A tryptophan, with its broad, flat indole ring, is the most distinctive residue of the site considered here. It belongs to a winged helix-turn-helix transcriptional regulator from Tessaracoccus, and the sequence shown may be just one domain of that protein. All structures and binding effects described here are computed, not measured.

Target: MEHVLGYELHRLLWFIDHKANDRLRPHGLTYTQFRILRSIDALSPVTGKDLAAFLLVTPSSMSKSVTRLIDQGFVVDTQLRGVGNIQRLELTRKGKSLLDPIAEELDAVLNHITASSGVDPETLASALRHMTEEFSKISGSITHPAAP

Starting design, an 81-residue minibinder: MIEEFKEELKGVVDEPATIRQFLVYALYKYLYLESLARRAGDEETAEEAKRAYLYVLEKYREFEEEQKREDEEHRRKKGGR

Modelled complex:
């Protein structure tokens, strides 16, 4: 079936993004900012460059997002003075206290939806991880719908 | 279809990652719809979906050029490397 997998995968991701943004709006966060906070928590201490690469966004976009999260008191750069310009991004206590309950809620919703569809969440997660690993082996050779 | 796409885009959060995801989703949507319509013999819908696909493709290319320009400006502001 032409295009069905690409359509269904991207449709699901868009709906997840949209619902997550609705849930995060009262906190003044977007789903993108939430993903950044989760990534900092998992990778800490981490540079903005490494975050941009991990999340597949431009360095300028990541820089803007990190600056906003620092201004909001959710992220801190613990770079030691005189050690060069290497960032050391970490969550503040405020940032982690905000992140943890929201992350738990969103993970629970996703697991529930998956199980209600008749699919074991761990099995689905494993399949998706393996697909990502296969994609990494052929990066740059996949025909994207935006390519002529 | 194009007017519906334009209205949907207005509701997308103004963040590059979210916008990119929406644009890619729309490209896959119209490509799949064109395929379904042609299989069903509905050439009018197929051509409308193709026009919508091409419109979204243009917007996607414009978006990516803007992202590339912003990335280059960020590098220059950090001292040229």
């Amino acid at each position: 079936m032409e295009h069905v997998l690409g359509y269904e995968l991207h449709r699901l991701l868009w709906f997840i993004d949209h619902k997550a943004n609705d849930r995060l709006r009262p906190h003044g966060l977007t789903y993108t900012q939430f993903r950044i906070l989760r990534s900092i928590d998992a990778l800490s201490p981490v540079t903005g460059k490494d975050l941009a690469a991990f999340l597949l966004v431009t360095p300028s976009s990541m820089s803007k997002s990190v600056t906003r999260l620092i201004d909001q008191g959710f992220v801190v750069d613990t770079q030691l003075r005189g050690v060069g310009n290497i960032q050391r991004l970490e969550l503040t206590r405020k940032g982690k206290s905000l992140l943890d309950p929201i992350a738990e809620e969103l993970d629970a919703v996703l697991n529930h939806i998956t199980a209600s569809s008749g699919v074991d969440p761990e099995t689905l997660a494993s399949a998706l991880r393996h697909m990502t690993e296969e994609f990494s082996k052929i990066s740059g050779s996949i025909t994207h719908p935006a390519a002529p | 279809m194009i007017e519906e796409f334009k209205e949907e885009l207005k509701g997308v959060v103004d963040e590059p990652a979210t916008i990119r995801q929406f644009l890619v989703y729309a490209l896959y949507k119209y490509l799949y719809l064109e395929s379904l319509a042609r299989r069903a013999g509905d050439e009018e819908t197929a051509e409308e979906a193709k026009r919508a696909y091409l419109y979204v493709l243009e917007k996607y290319r414009e978006f990516e050029e803007e992202q590339k320009r912003e990335d280059e400006e960020h590098r220059r502001k950090k001292g040229g490397r």

That tryptophan is target W14, which shares a helix with target Y7, H10 and R11. The binder's second helix lies along this stretch, and its third reaches target S60 and K64. Each variant carries replacements in the binder and is compared with the parent sequence, meaning the best design so far.

Problem. In the binder's second helix, A17 only grazes target T32 and V57, while K29 rests against target Y7. What do A17K and K29E do together?

Solution. The predicted effect is strongly negative, and no reliable complex emerges. Lysine may crowd position 17, or the shorter, acidic glutamate may suit the tyrosine ring poorly.

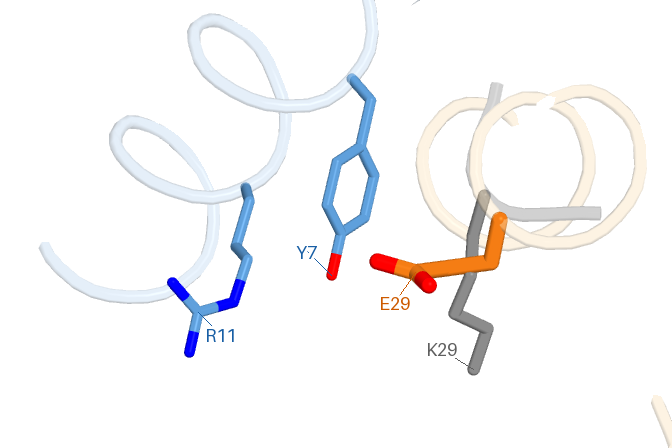
K29E near target Y7 and R11, overlaid on the parent's pose, with the old side chain gray, the new one orange and target residues blue. Each close-up shows one of several predicted models, with close polar atoms joined by dashes; some don't hold up in repeat predictions, and the text doesn't count them.

Problem. Binder E15, in a loop, lies against target T30 and T32 and hydrogen bonds to both. R20, in the second helix, has no lasting target contact. How does a variant with E15Q and R20Q fare?

Solution. It is predicted to bind far worse, and its placement is uncertain. The threonine hydroxyls may prefer a carboxylate to an amide, though losing R20 could also matter.

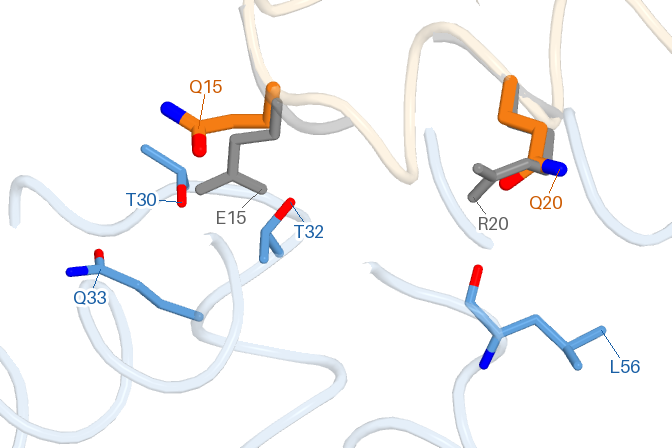
E15Q and R20Q with target T30, T32, Q33 and L56.

Problem. G11N alters a first-helix residue with no persistent target contact, and E15D shortens the binder's link to target T30 and T32. What follows?

Solution. Predicted binding is essentially unchanged, so the parent sequence stays. Binder D15 keeps the threonine contacts and hydrogen bonds, N11 remains uninvolved, and A17 settles against target T32. Either length of acid seems to serve here.

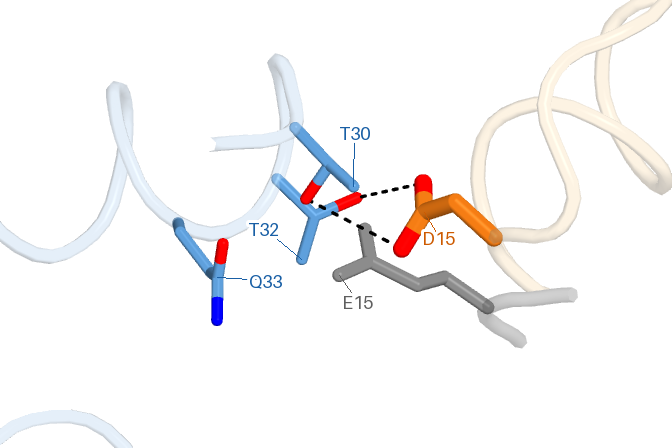
E15D with target T30, T32 and Q33.

Problem. Binder L31, in the second helix, leans on target H3. D71, in the third, brushes target T58, P59 and S60. What is the effect of L31Q with D71E?

Solution. Predicted binding is greatly reduced, with no dependable arrangement of the chains. Glutamine may cover the histidine ring less well than leucine, and the longer acid may fit poorly.

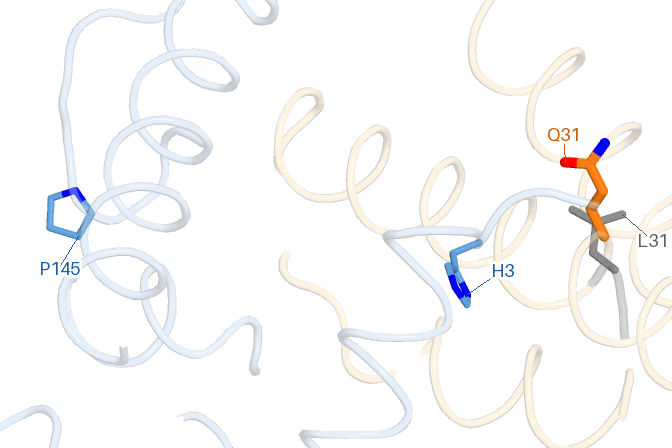
L31Q with target H3 and P145.

Problem. E15Y puts a ring where the binder's acid bonds to target T30 and T32, and A17S adds a hydroxyl at the fringe of target T32 and V57. How does this pair perform?

Solution. The variant is predicted to bind much worse and cannot be placed with confidence. Tyrosine is bulky and uncharged, so it may not reproduce the acid's bonds, although the serine could contribute too.

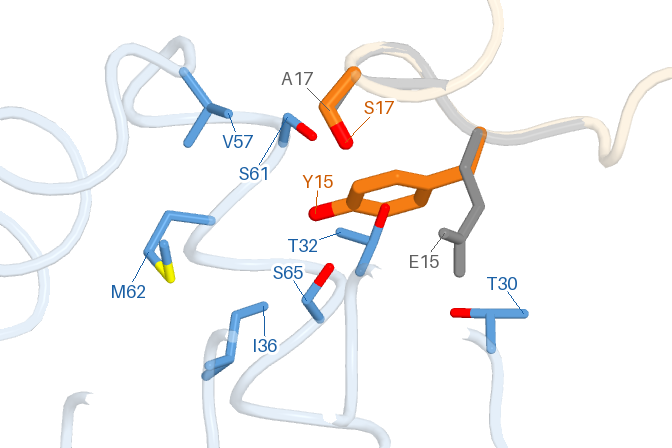
E15Y and A17S overlaid on the parent's pose, near target T30, T32, V57 and S61.

Problem. Binder Y28, in the second helix, covers target G6, Y7, H10 and P145. What happens when Y28N joins E15Y, at the position facing target T30 and T32?

Solution. The predicted effect is heavily negative, leaving the binding mode unresolved. Glycine has no side chain, so target G6 leaves room that a ring probably fills better than asparagine. The loss cannot be separated from that of E15.

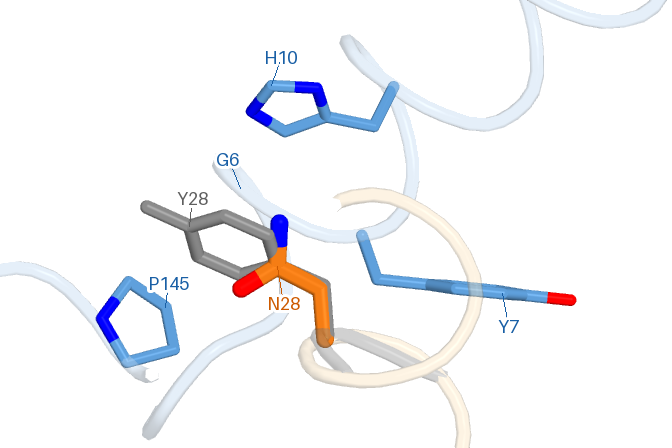
Y28N overlaid on the parent's pose, with target G6, Y7, H10 and P145.

Problem. Binder A17 sits at the edge of target T32 and V57, and K29 lies along target Y7. What comes of the hydrophobic replacements A17L and K29I?

Solution. Predicted binding is sharply reduced, and the model finds no convincing complex. Position 17 may have little spare room, or branched isoleucine may not follow the ring as flexible lysine does.

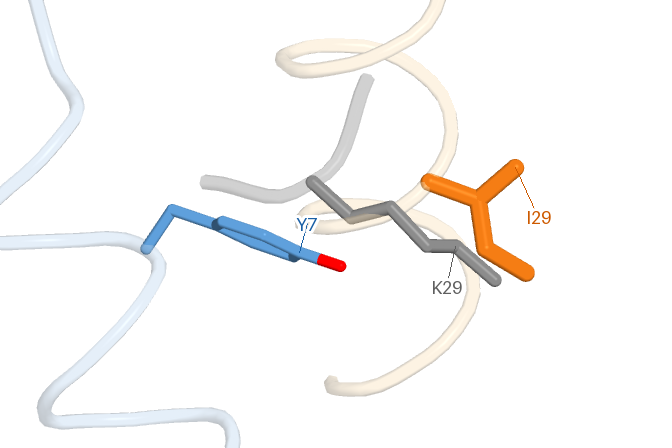
K29I overlaid on the parent's pose, beside target Y7.

Problem. E15I replaces the binder's hydrogen-bond partner for target T30 and T32, while L31F puts an aromatic ring where leucine meets target H3. How does binding respond?

Solution. This variant is predicted to bind far worse, with no trustworthy pose. Isoleucine's side chain cannot hydrogen bond, which is a plausible cause, and the effect of phenylalanine alone is unknown.

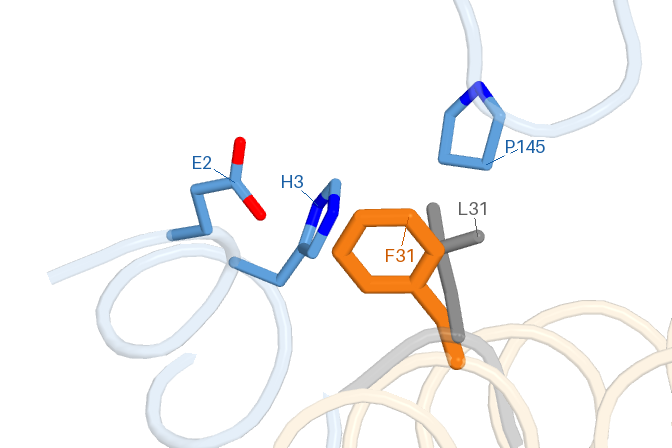
L31F overlaid on the parent's pose, with target E2, H3 and P145.

Problem. Further along the second helix, binder Y32 spreads over target M1, H3, V4 and Y7, and S35 skims target E2 and H3. What do Y32H and S35A do?

Solution. The predicted effect is large and negative, and the docking is uncertain. Histidine probably covers less of this partly hydrophobic patch, while alanine removes a hydroxyl near the target's glutamate.

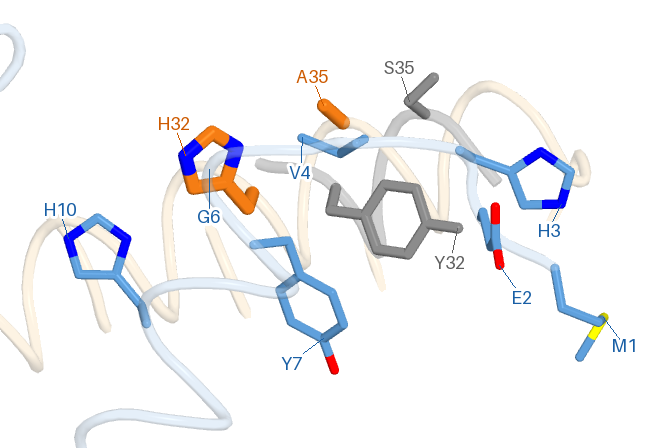
Y32H and S35A with target M1, E2, H3, V4 and Y7.

Problem. Binder L36, in the second helix, has no regular target contact, and R61, in the third, only just reaches target P148. What is the result of L36E with R61K?

Solution. Predicted binding is improved, and this variant becomes the parent sequence. Binder E36 touches target M1, while K61 has no lasting contact. Elsewhere, binder A17 meets target T32, Y28 meets target A146, and D71 hydrogen bonds to the backbone of target S60. A small shift in seating may be responsible, but the contacts do not show which replacement matters.

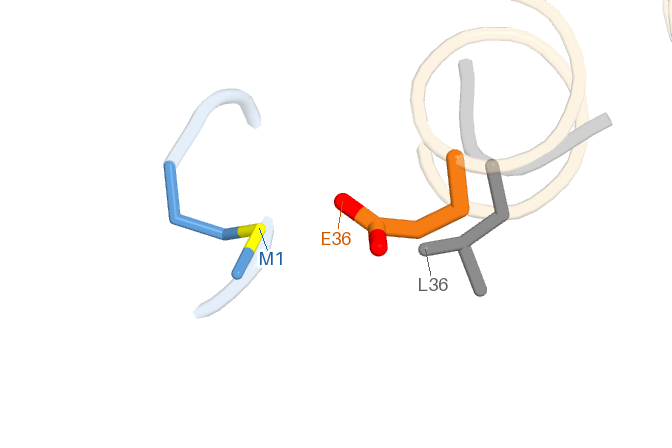
L36E beside target M1.

Problem. In the second helix, binder Q21 contacts target L13, W14 and D17 and hydrogen bonds to the L13 backbone. In the third, H74 lies on target S60 and S63, bonding to the latter. How do Q21V and H74W fare?

Solution. The new variant is predicted to bind far better, and both replacements are carried forward. Binder V21 nestles against target L13 and W14, while W74 covers target P59, S60 and S63. Binder T18 leaves target W14 to contact and hydrogen bond with target D17, and the binder's A17 and Y28 lose target T32 and P145, respectively. Valine suits nonpolar neighbors and indole stacks well on proline, so better packing may outweigh the lost hydrogen bonds. Neither replacement can take the credit alone.

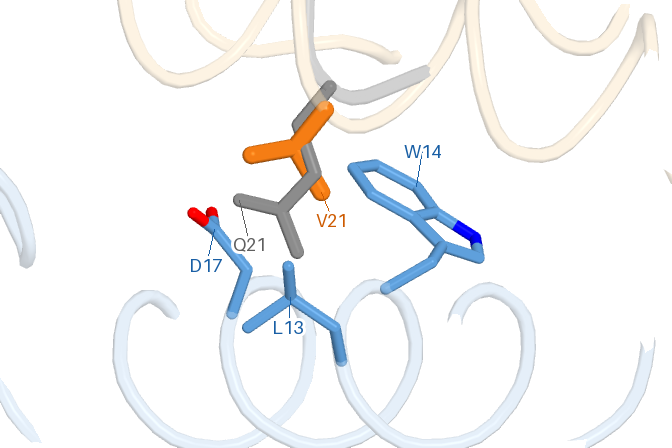
Q21V with target L13, W14 and D17.

Problem. Binder P16, early in the second helix, sits marginally against target S61, and Y25 lies among target H10, R11 and W14. What do P16S and Y25H bring?

Solution. Predicted binding is reduced. Binder S16 gains a hydrogen bond to target S61, H25 keeps the tyrosine's neighbors and A17 regains target T32, but T18 loses its hold on target D17. The smaller ring may fill its space less well, or removing proline may loosen the start of the helix.

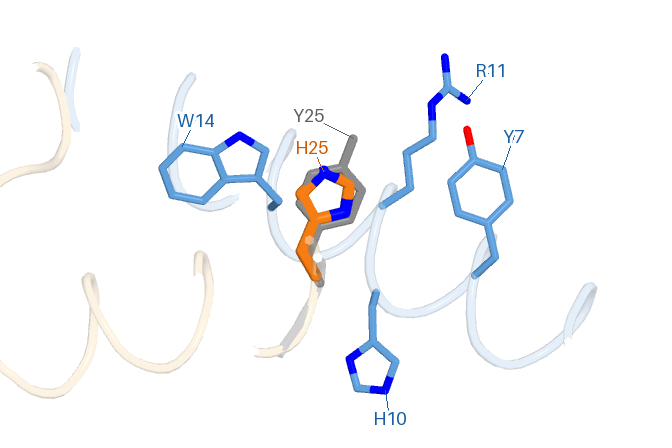
Y25H with target Y7, H10, R11 and W14.

Problem. Binder E70 forms a salt bridge with target K64. D71 now touches target T58 and S60, hydrogen bonding to both the backbone and side chain of S60. What follows from E70D and D71S?

Solution. The predicted effect is strongly negative. Binder D70 merely grazes target S60, S71 has only faint contact with target T58, P59 and S60, and T18 parts from target D17. Both new side chains seem too short to maintain the polar links.

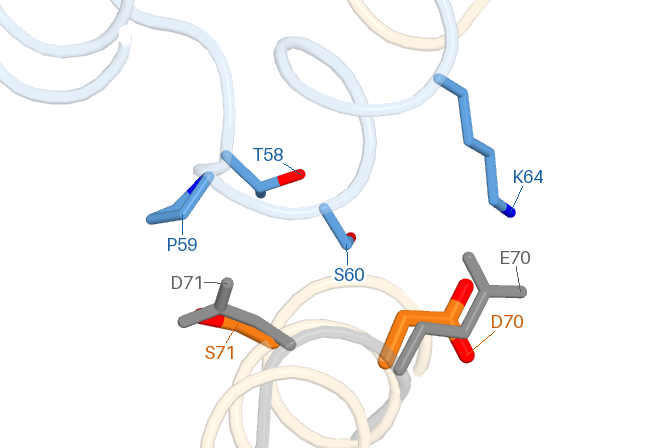
E70D and D71S with target T58, P59, S60 and K64.

Problem. In the binder's loop, V13 rests on target N21 and T30. What happens when V13A is combined with D71E, which lengthens the acid beside target T58 and S60?

Solution. The variant is predicted to bind worse. Binder A13 scarcely reaches target N21. E71 retains the hydrogen bonds to target S60 but loses the close packing, and T18 packs less against target D17. A looser fit at either replaced position could explain the result.

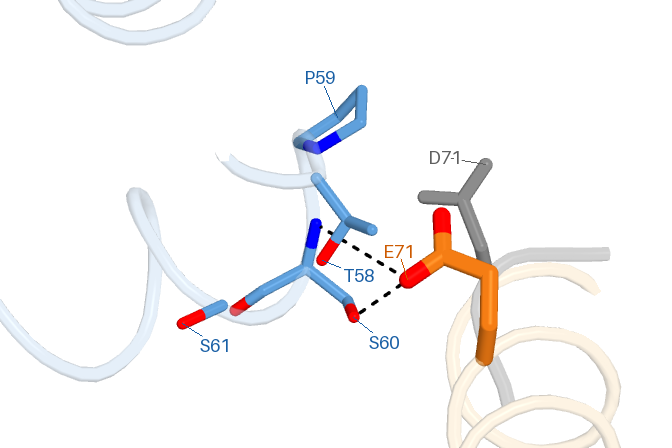
D71E with target T58, P59, S60 and S61.

Problem. Binder V12, also in the loop, sits against target W14, and S35 now hydrogen bonds to target E2. How does binding respond to V12N and S35N?

Solution. Predicted binding is much reduced. Binder N12 only brushes target W14 and H18, while N35 trades the hydrogen bond for contact with target H3. Binder V13 loses target N21 and T30, and T18 its packing on target D17, although A17 reaches target T32 and W74 bonds to target S63. A polar residue beside the indole may unseat the loop, with the lost serine bond adding to the cost.

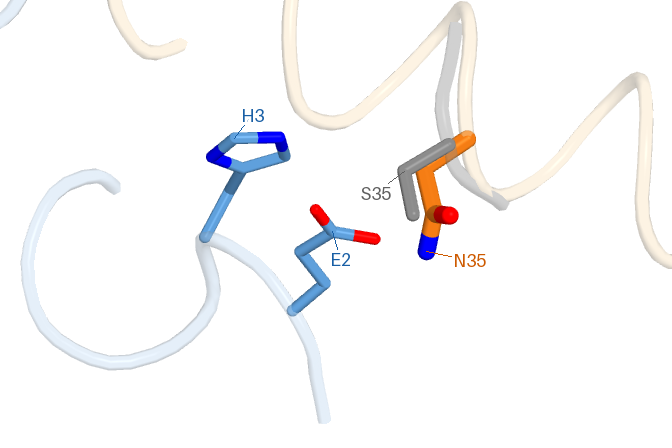
S35N with target E2 and H3.

Problem. In the second helix, binder F22 presses on target W14 and V24 on target H10. What is the effect of F22I with V24N?

Solution. This pair is predicted to bind far worse. Binder N24 still meets target H10, but I22 hardly reaches target W14. Binder V12 and V13 lose their contacts, while E8 meets target W14 and Q67 bonds to target S61. The phenyl ring may support both the tryptophan and the neighboring loop, though V24N could share the blame.

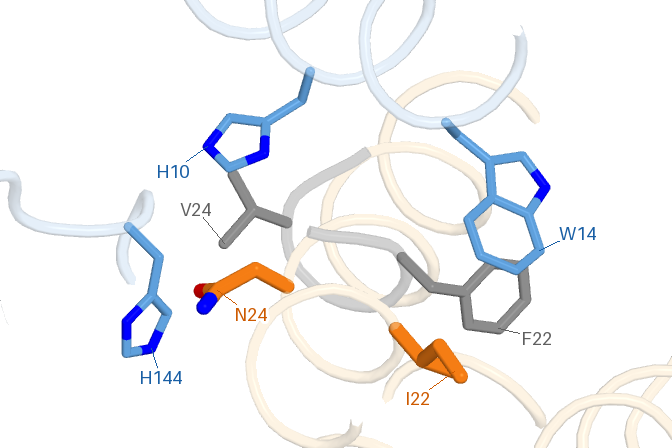
F22I and V24N with target H10, W14 and H144.

Problem. Binder Y28 lies over target G6, Y7 and H10, with K29 flanking target Y7. What do Y28K and K29S do?

Solution. The predicted effect is severely negative, and no credible complex forms in the model. Losing both a flat ring and a long side chain probably leaves target Y7 poorly covered.

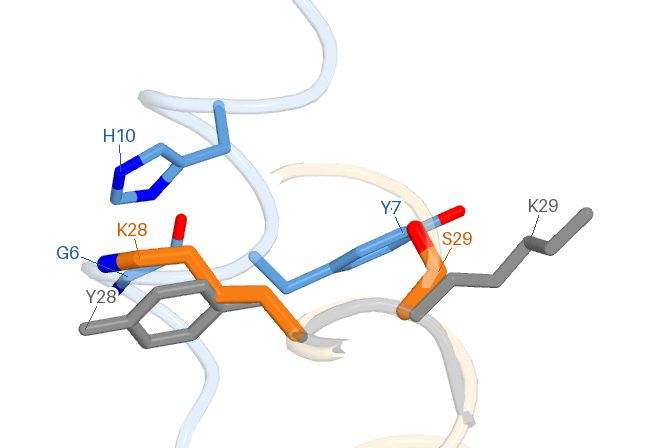
Y28K and K29S overlaid on the parent's pose, with target G6, Y7 and H10.

Problem. F22H changes the binder ring next to target W14, and D71F replaces the acid that touches target T58 and bonds to target S60. How does this variant fare?

Solution. Predicted binding is greatly reduced, with the binder's position left in doubt. Phenylalanine cannot accept the serine's hydrogen bonds, and polar histidine may be a poorer partner for the indole.

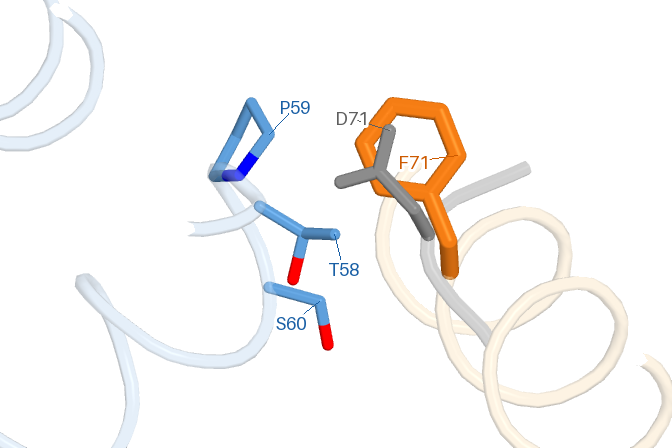
D71F overlaid near target T58, P59 and S60.

The best design overall carries Q21V, L36E, R61K and H74W. It is predicted to bind far better than the starting design, with a confidently modelled interface, although neither E36 nor K61 makes a steady target contact in it.

Final design: MIEEFKEELKGVVDEPATIRVFLVYALYKYLYLESEARRAGDEETAEEAKRAYLYVLEKYKEFEEEQKREDEEWRRKKGGR

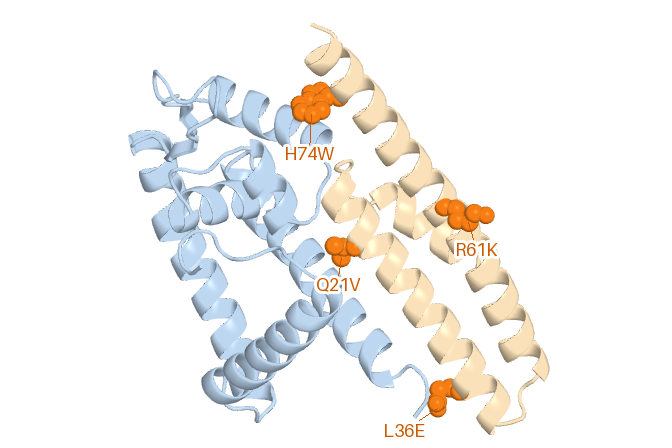
The final complex, with the target pale blue, the binder pale orange and side chains that differ from the start as orange spheres.

The predictions favor a binder that surrounds target W14 with nonpolar and aromatic side chains: V12, V21, F22 and Y25. Along the same target helix, binder V24, Y28, K29, L31 and Y32 cover the stretch from target H3 to H10, and S35 bonds to target E2. In the loop, V13 covers target N21 and T30, and an acid at binder position 15 faces target T30 and T32. Glutamate there also forms a salt bridge with target R68 in the final model. Just beyond, binder T18 bonds to target D17 and T32.

At the second patch, the predictions favor a large ring at binder position 74 over target P59, an aspartate at 71 for target S60, and a glutamate at 70 to reach target K64. They disfavor shrinking the aromatic residues, putting polar groups around target W14, and removing the acids or shortening the one at 70. Because every variant pairs replacements, these preferences are inferences, and no single position is tested alone.